Target, a SpoIIAA-like protein from Comamonadaceae: MGFQVDINRFVDYMEVVVSGPSDIKSFVDLVHDIEEDSLSWADRKVLVDLRHVAGQLDATEQVFLGELVAQQLPHLEKVASVVPAEQITRNSEAAARTHGMQLRVFVSHDEAVSWLREGAAA

Starting nanobody: QVQLQESGGGLVQPGGSLRLSCAASGDIDRIKIEGWYRQSPGKQRELVATIFGDYFKLHVYSVKGRFTISRENAKNAWYLQMNSLKPEDTGVYYCHARTSDLGDSWGQGTQVTVSS

Predicted structure:
């Protein structure tokens, strides 16, 4: 059990495409893997595409995950997650923000990318 | 409401061991997450280890291999076995419980001091 992960490098952000069944252990493992890998990434802006993840964490799990991201990934400048519209919640986003992490959840890949690029030279 | 009481802190030399205990009472059937956090002087409280339901245990990198969280369901208690203690482990340790409705409960904290 676990996620299948594909990492794509773009000029100004890293994209992490995730598929597989949703469970809290798989998300914790993903945070750990990103923590290790992102220390070598040139860009500190990350898009995590969750549109192909089957199922959804409950609210307690989402809050815990947001807290974990904020504690373990403080070196990342911005983290955008993209989820199916029927699954959008703000629990992870709010928990991460409470602990000083810029994490936002989107239903649109284009809006997520636009947000990651805010403040960049036009 | 869930009430938590820690015990087991103290002063220990580097390389020593301590075992922290957390006893839970009250509305314990709704607890979904059990954990231990610590707060060093001048720093924010940080997660040390957690048990997530019946699924798995998590230990943060700085304590992995040295600390072990465990749970004793018959006593409504969980523990943090701390081995190979280092001065940087010094701090106030808090047990934590989170219920399925996102209620957080904390103990009062127990001091752990690792010093020569």
């Amino acid at each position: 059990m676990g996620f299948q992960v594909d990492i794509n490098r773009f000029v100004d952000y890293m994209e992490v495409v995730v598929s597989g069944p949703s469970d809290i252990k798989s998300f914790v493992d993903l945070v750990h893997d990103i923590e290790e890998d992102s220390l070598s990434w040139a860009d500190r802006k990350v898009l995590v595409d969750l549109r192909h993840v089957a199922g959804q964490l409950d609210a307690t799990e989402q809050v815990f995950l947001g807290e974990l991201v904020a504690q373990q990934l403080p070196h990342l400048e911005k983290v955008a997650s993209v989820v199916p519209a029927e699954q959008i919640t703000r629990n992870s986003e709010a928990a991460a923000r409470t602990h000083g992490m810029q994490l936002r959840v989107f239903v649109s890949h284009d809006e997520a990318v636009s947000w990651l690029r805010e403040g960049a030279a036009a | 409401q869930v009430q938590l009481q820690e015990s087991g802190g103290g002063l220990v030399q580097p390389g020593g061991s301590l075992r922290l205990s957390c006893a839970a009472s009250g509305d314990i059937d709704r607890i979904k997450i059990e954990g231990w956090y610590r707060q060093s002087p001048g720093k924010q409280r940080e997660l040390v280890a957690t048990i997530f339901g019946d699924y798995f245990k998590l230990h943060v990198y700085s304590v992995k291999g040295r600390f072990t969280i465990s749970r004793e369901n018959a006593k409504n208690a969980w523990y943090l076995q701390m081995n190979s203690l280092k001065p940087e482990d010094t701090g106030v340790y808090y047990c934590h419980a989170r219920t399925s409705d996102l209620g957080d409960s904390w103990g009062q904290g127990t001091q752990v001091t690792v010093s020569s």

The site is mostly helical. The target offers a hydrophobic surface made of I24, V28, V63, F64 and L68, with polar and charged residues such as K25, D58, T60, E61, E67 and Q71 around it. The starting binder covers it with all three CDRs and framework L47. Numbering is sequential along each chain, not an antibody scheme. All structures and binding outcomes here come from computation rather than experiment.

## Design 1: L58->V

The sequence containing L58->V is predicted to bind about as tightly as the starting design. The binder's L58, in CDR2, lies against target V28, F64 and L68, while the shorter valine reaches only V28. The lost contacts carry no apparent cost, so leucine may gain little from them. The starting design remains the incumbent.

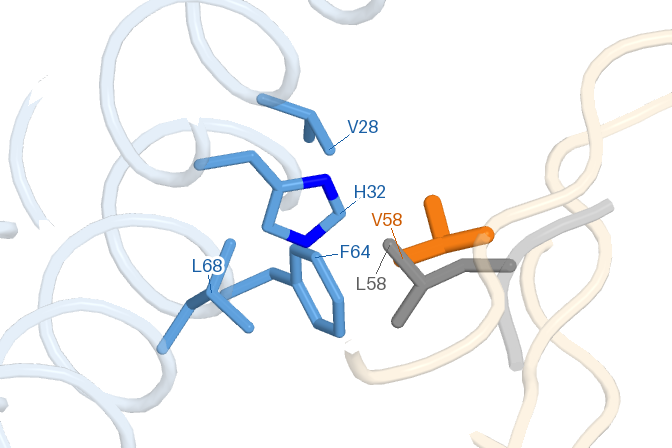
L58->V beside target V28, H32, F64 and L68, with the old side chain gray, the new one orange and target residues blue. Here and below, any dashes link polar atoms that lie close in one sampled model; the description keeps to bonds found in a majority of the models.

## Design 2: R98->Y

The R98->Y variant shows greatly reduced predicted binding and is dropped. In CDR3, R98 rests against target T60 and forms a salt bridge with E67. With tyrosine, no reliable pose emerges, so there are no new contacts to interpret. The lost charge could matter, as could a rigid ring replacing a flexible chain.

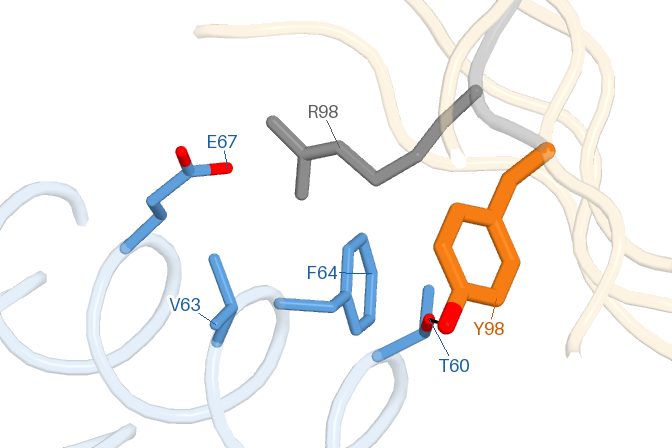
R98->Y with target T60, V63, F64 and E67.

## Design 3: L58->F

Relative to the incumbent, L58->F seems to favor complex formation in the prediction. Phenylalanine meets the same target residues as leucine, V28, F64 and L68, and its broader ring probably fills that hydrophobic patch more fully.

Elsewhere, binder Y61 picks up target H32. The binder also gives up the salt bridge from K32 to target D58, along with the I33 contact and S100 backbone hydrogen bond to target T60. This design becomes the incumbent despite those losses.

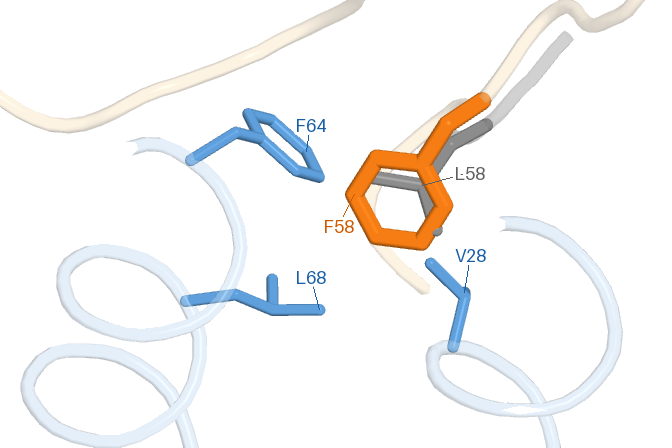
L58->F with target V28, F64 and L68.

## Design 4: D54->G

The sequence containing D54->G is expected to bind more loosely, and it is set aside. Neither residue at this CDR2 position makes a lasting target contact. However, binder F52 loses target E61, Y55 loses I24 and K32 loses T60, while I33 regains T60. The effect is presumably indirect, with glycine loosening the loop that presents the aromatic side chains.

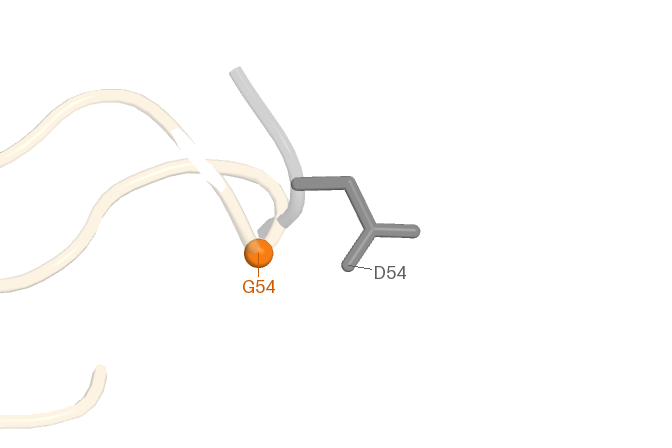
D54->G, with no target residue near enough to draw.

## Design 5: Y55->P/L102->Y

The Y55->P/L102->Y variant shows much weaker modelled binding, and neither substitution is kept. In CDR2, Y55 touches target I24 and hydrogen-bonds to E61, and proline does neither. In CDR3, L102 covers target A59, T60 and V63, and tyrosine misses V63. Binder F56 also loses I24, and F58 loses F64.

Proline may distort its loop, or tyrosine may fit poorly, but the two effects cannot be separated here.

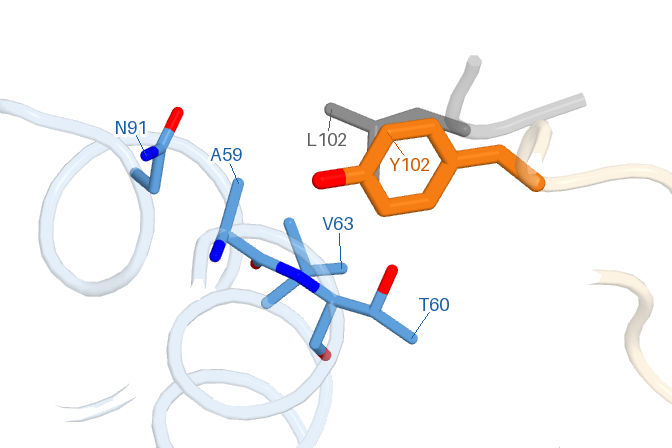
The L102->Y substitution with target A59, T60, V63 and N91.

## Design 6: Y55->S

Y55->S seems to leave predicted complex formation about where it was, so the incumbent stays. Serine gives up the tyrosine's contact with target I24 and its hydrogen bond to E61, and binder F52 also loses E61. Meanwhile binder I33 gains target T60 and R98 gains V63, which may compensate. In this background, the hydrogen bond looks dispensable.

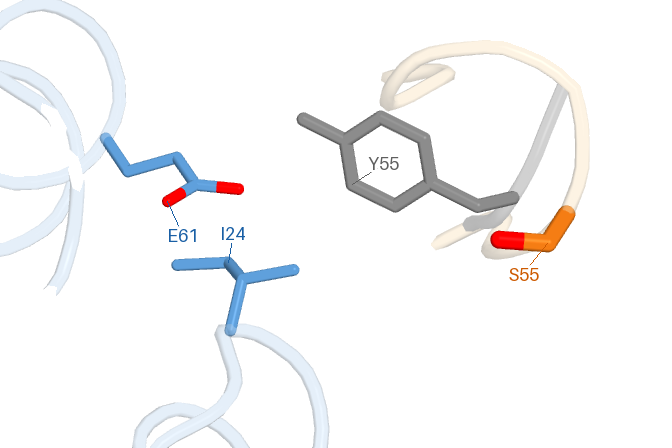
Y55->S with target I24 and E61.

## Design 7: T99->L/D104->S

The sequence containing T99->L/D104->S is predicted to bind more tightly and takes over as the incumbent. Both positions are in CDR3. Residue 99 only grazes target T60 before and after, and residue 104 has no persistent contact in either form.

The gains appear elsewhere: binder I33 meets target T60, R98 meets V63, and framework Y37 hydrogen-bonds to E67. The loop may settle differently, or removing an aspartate may suit a site bordered by acidic residues. Neither substitution can be credited alone.

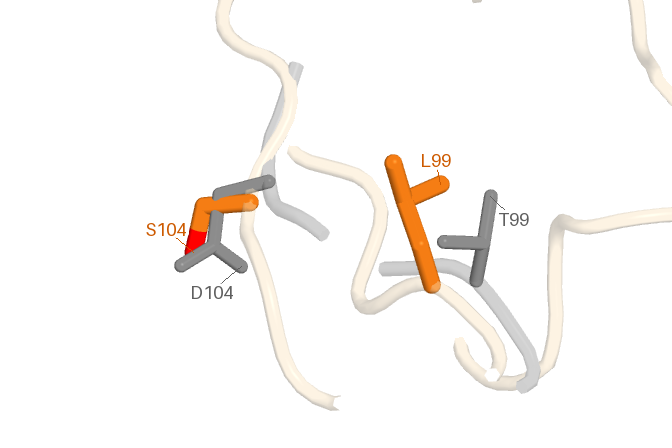
T99->L/D104->S, with no target residue close enough to show.

## Design 8: F56->G/F58->A

The F56->G/F58->A variant shows a large fall in computed binding and is discarded. Binder F56 lies across target I24, K25 and V28, and F58 continues over V28, F64 and L68. Glycine and alanine maintain none of this. Binder F52 gains target V28 and loses E61, which probably does little to replace the hydrophobic burial of two CDR2 rings.

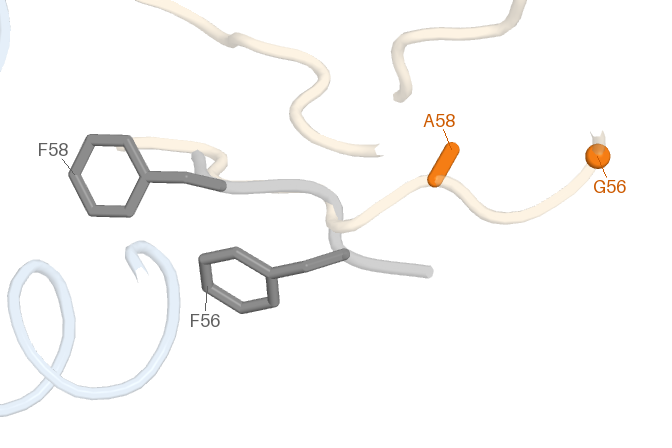
F56->G/F58->A, with the old binder laid onto the new pose and no target residue near enough to draw.

## Design 9: F58->G

Against the incumbent, F58->G is predicted to strongly disfavor complex formation, so phenylalanine stays. Glycine leaves target V28, F64 and L68 without a partner at this position, and no other contact changes appear. Together with the earlier variants, this suggests that position 58 needs a hydrophobic side chain, with valine or leucine serviceable and phenylalanine preferred.

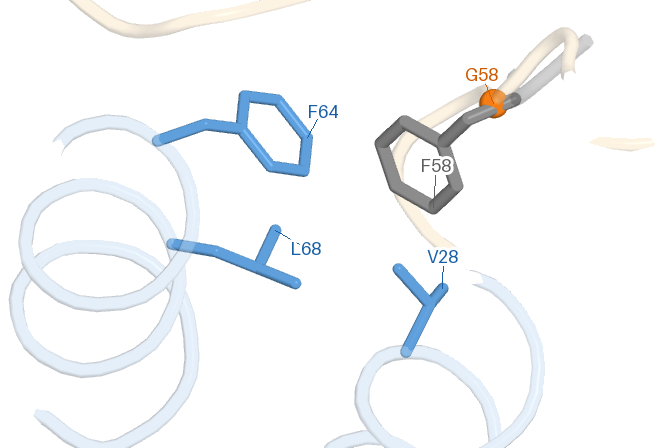
F58->G with target V28, F64 and L68.

## Design 10: R98->Q

The sequence containing R98->Q binds with essentially unchanged tightness in the prediction and is not adopted. Glutamine keeps the contacts with target T60 and V63 but loses the salt bridge to E67, while binder Y37 adds close packing against E67. The positive charge therefore looks optional here. The earlier tyrosine result may have more to do with shape, although it comes from a different background.

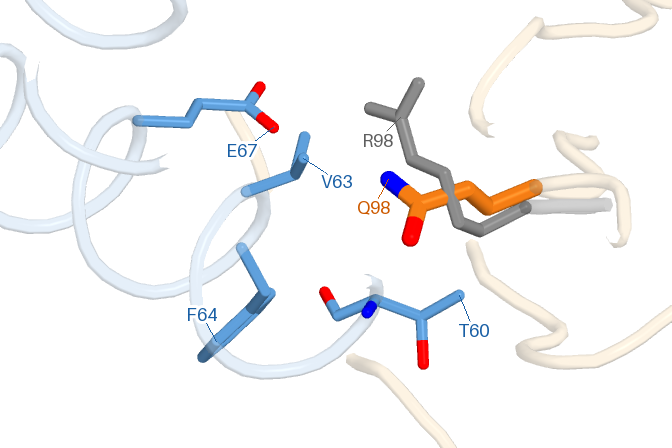
R98->Q with target T60, V63, F64 and E67.

## Design 11: F52->Y

The F52->Y variant shows sharply reduced predicted binding, and the incumbent holds. F52, in CDR2, sits among target I24, E61 and F64. Tyrosine keeps I24 and E61 and adds a hydrogen bond to E61, but it loses F64. Binder F58 loses F64 too, and Y55 no longer hydrogen-bonds to E61.

Accommodating the hydroxyl probably pulls the rings off target F64, and the new hydrogen bond merely replaces an existing one.

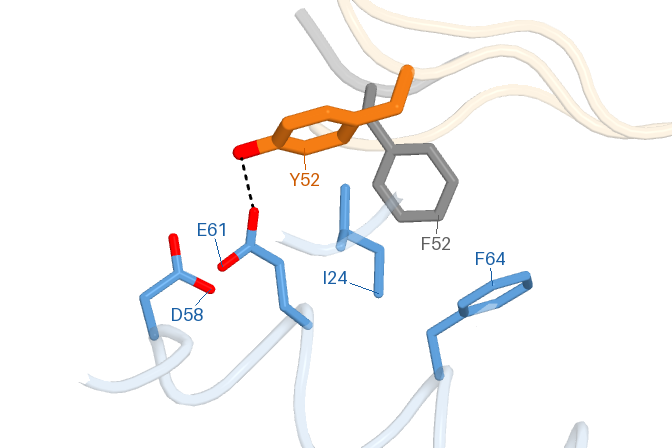
F52->Y with target I24, D58, E61 and F64.

## Design 12: Y55->V

Relative to the incumbent, Y55->V seems to disfavor the modelled complex and is not carried forward. Valine cannot make the hydrogen bond to target E61, and binder F52 loses its E61 contact as well. Serine has the same losses without a penalty in the earlier background, so contacts alone do not explain this. A branched, nonpolar residue may suit the loop less well.

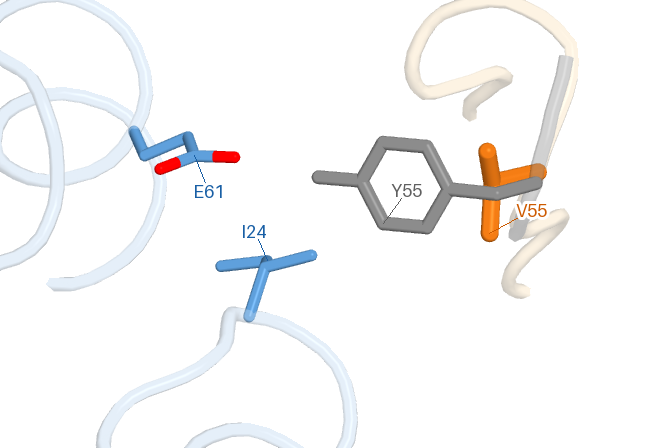
Y55->V with target I24 and E61.

## Design 13: L99->R

The sequence containing L99->R is expected to bind about as tightly as the incumbent, which keeps its leucine. Both side chains just brush target T60, and the rest of the interface is unchanged. Since such different residues perform alike, this CDR3 position probably contributes little direct binding.

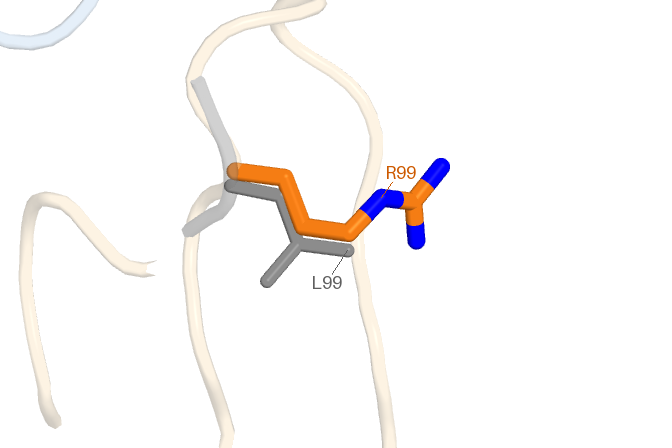
L99->R, with no target residue close enough to draw.

## Design 14: K32->L

The K32->L variant shows reduced computed binding and is dropped. At this CDR1 position, lysine and leucine both lie against target T60, and the only contact lost is between binder R98 and target V63. That offers little explanation. Lysine's charge may suit the acidic surroundings, including target D58, even without a persistent salt bridge.

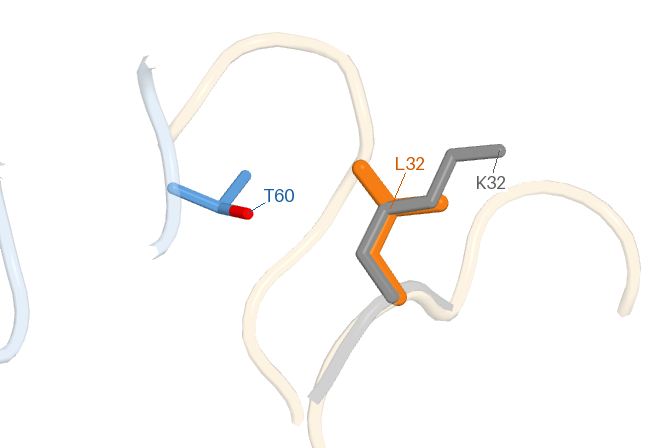
K32->L with target T60.

## Design 15: F56->L

F56->L is predicted to disfavor complex formation, so the incumbent is unchanged. Leucine still touches target I24 and K25 but no longer reaches V28. Being hydrophobic is apparently not enough at this CDR2 position, where a ring can span more of the helix face.

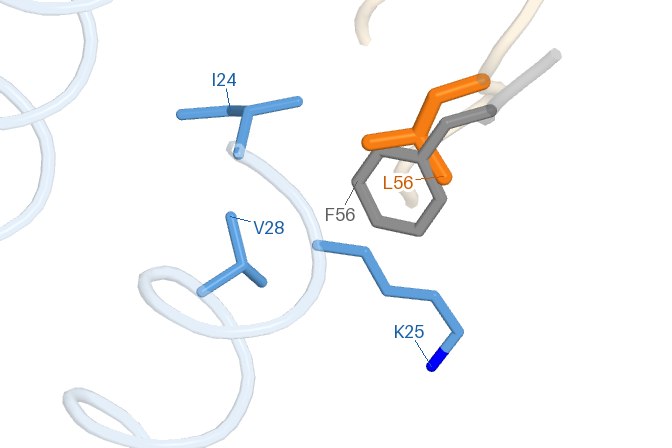
F56->L with target I24, K25 and V28.

## Design 16: F56->Y

The sequence containing F56->Y binds more tightly in the prediction and becomes the incumbent. Tyrosine preserves the ring's contacts with target I24, K25 and V28. No new hydrogen bond appears, so the contacts do not account for the gain. Near the polar end of target K25, the hydroxyl may be able to stay solvated while the ring covers the hydrophobic surface.

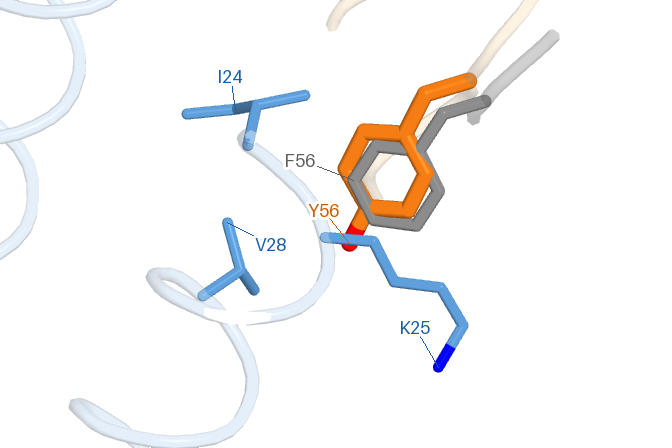
F56->Y with target I24, K25 and V28.

## Design 17: Y55->F

The Y55->F variant shows greatly reduced modelled binding and is not kept. Removing the hydroxyl eliminates the hydrogen bond to target E61, and the whole pose shifts. Binder I33 moves from target T60 to V63 and F64, Y37 trades its E67 hydrogen bond for contact with target H99, and L47 leaves F64.

Given the serine result, the missing bond is unlikely to be the whole cause. A purely nonpolar side chain here may encourage a poorer arrangement.

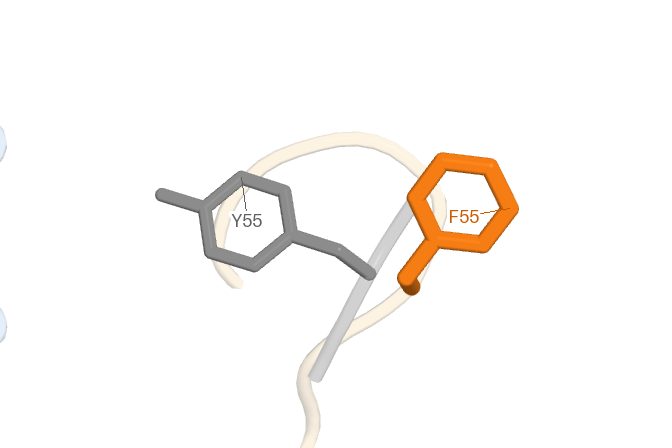
Y55->F, with the old binder superimposed on the new pose and no target residue near enough to show.

## Design 18: L102->A

Relative to the incumbent, L102->A seems to strongly disfavor the predicted complex, and leucine stays. L102 in CDR3 covers target A59, T60 and V63, whereas alanine only skims T60 and V63. Binder F52 also loses target E61. The leucine likely anchors this end of the interface, and a methyl group is too short to do so.

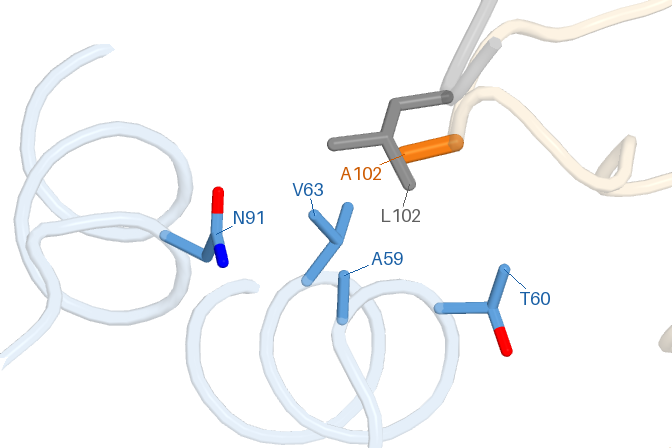
L102->A with target A59, T60, V63 and N91.

## What the predictions favor

The best overall is design 16, which carries F56->Y/L58->F/T99->L/D104->S. It has a confidently modelled interface and is predicted to bind far better than the starting nanobody.

Final sequence: QVQLQESGGGLVQPGGSLRLSCAASGDIDRIKIEGWYRQSPGKQRELVATIFGDYYKFHVYSVKGRFTISRENAKNAWYLQMNSLKPEDTGVYYCHARLSDLGSSWGQGTQVTVSS

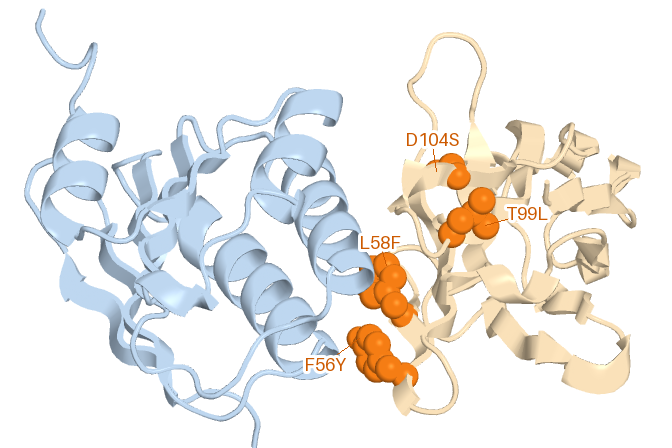
The whole final complex, with the target pale blue, the binder pale orange and side chains that differ from the start as orange spheres.

The predictions favor aromatic coverage of target I24, V28, F64 and L68 by the binder's CDR2. That means phenylalanine at 52, phenylalanine at 58, and a ring at 56, where tyrosine does best. Binder L47 and T50 also contact target F64, and L102 holds the patch around A59, T60 and V63.

Around that core, the binder does best with polar residues: lysine at 32, aspartate at 54, tyrosine or serine at 55, and arginine or glutamine at 98. Individual salt bridges appear expendable. Position 99 accepts leucine or arginine, and the benefit of T99->L/D104->S is known only for the pair.

The changes to avoid are stripping the side chain at 58, shortening 56 or 102, adding a hydroxyl at 52, and placing tyrosine at 98 or glycine at 54. Nonpolar replacements at 32 and 55 are also disfavored. Above all, the predictions reward keeping the target's hydrophobic face well covered, even over gaining a new hydrogen bond.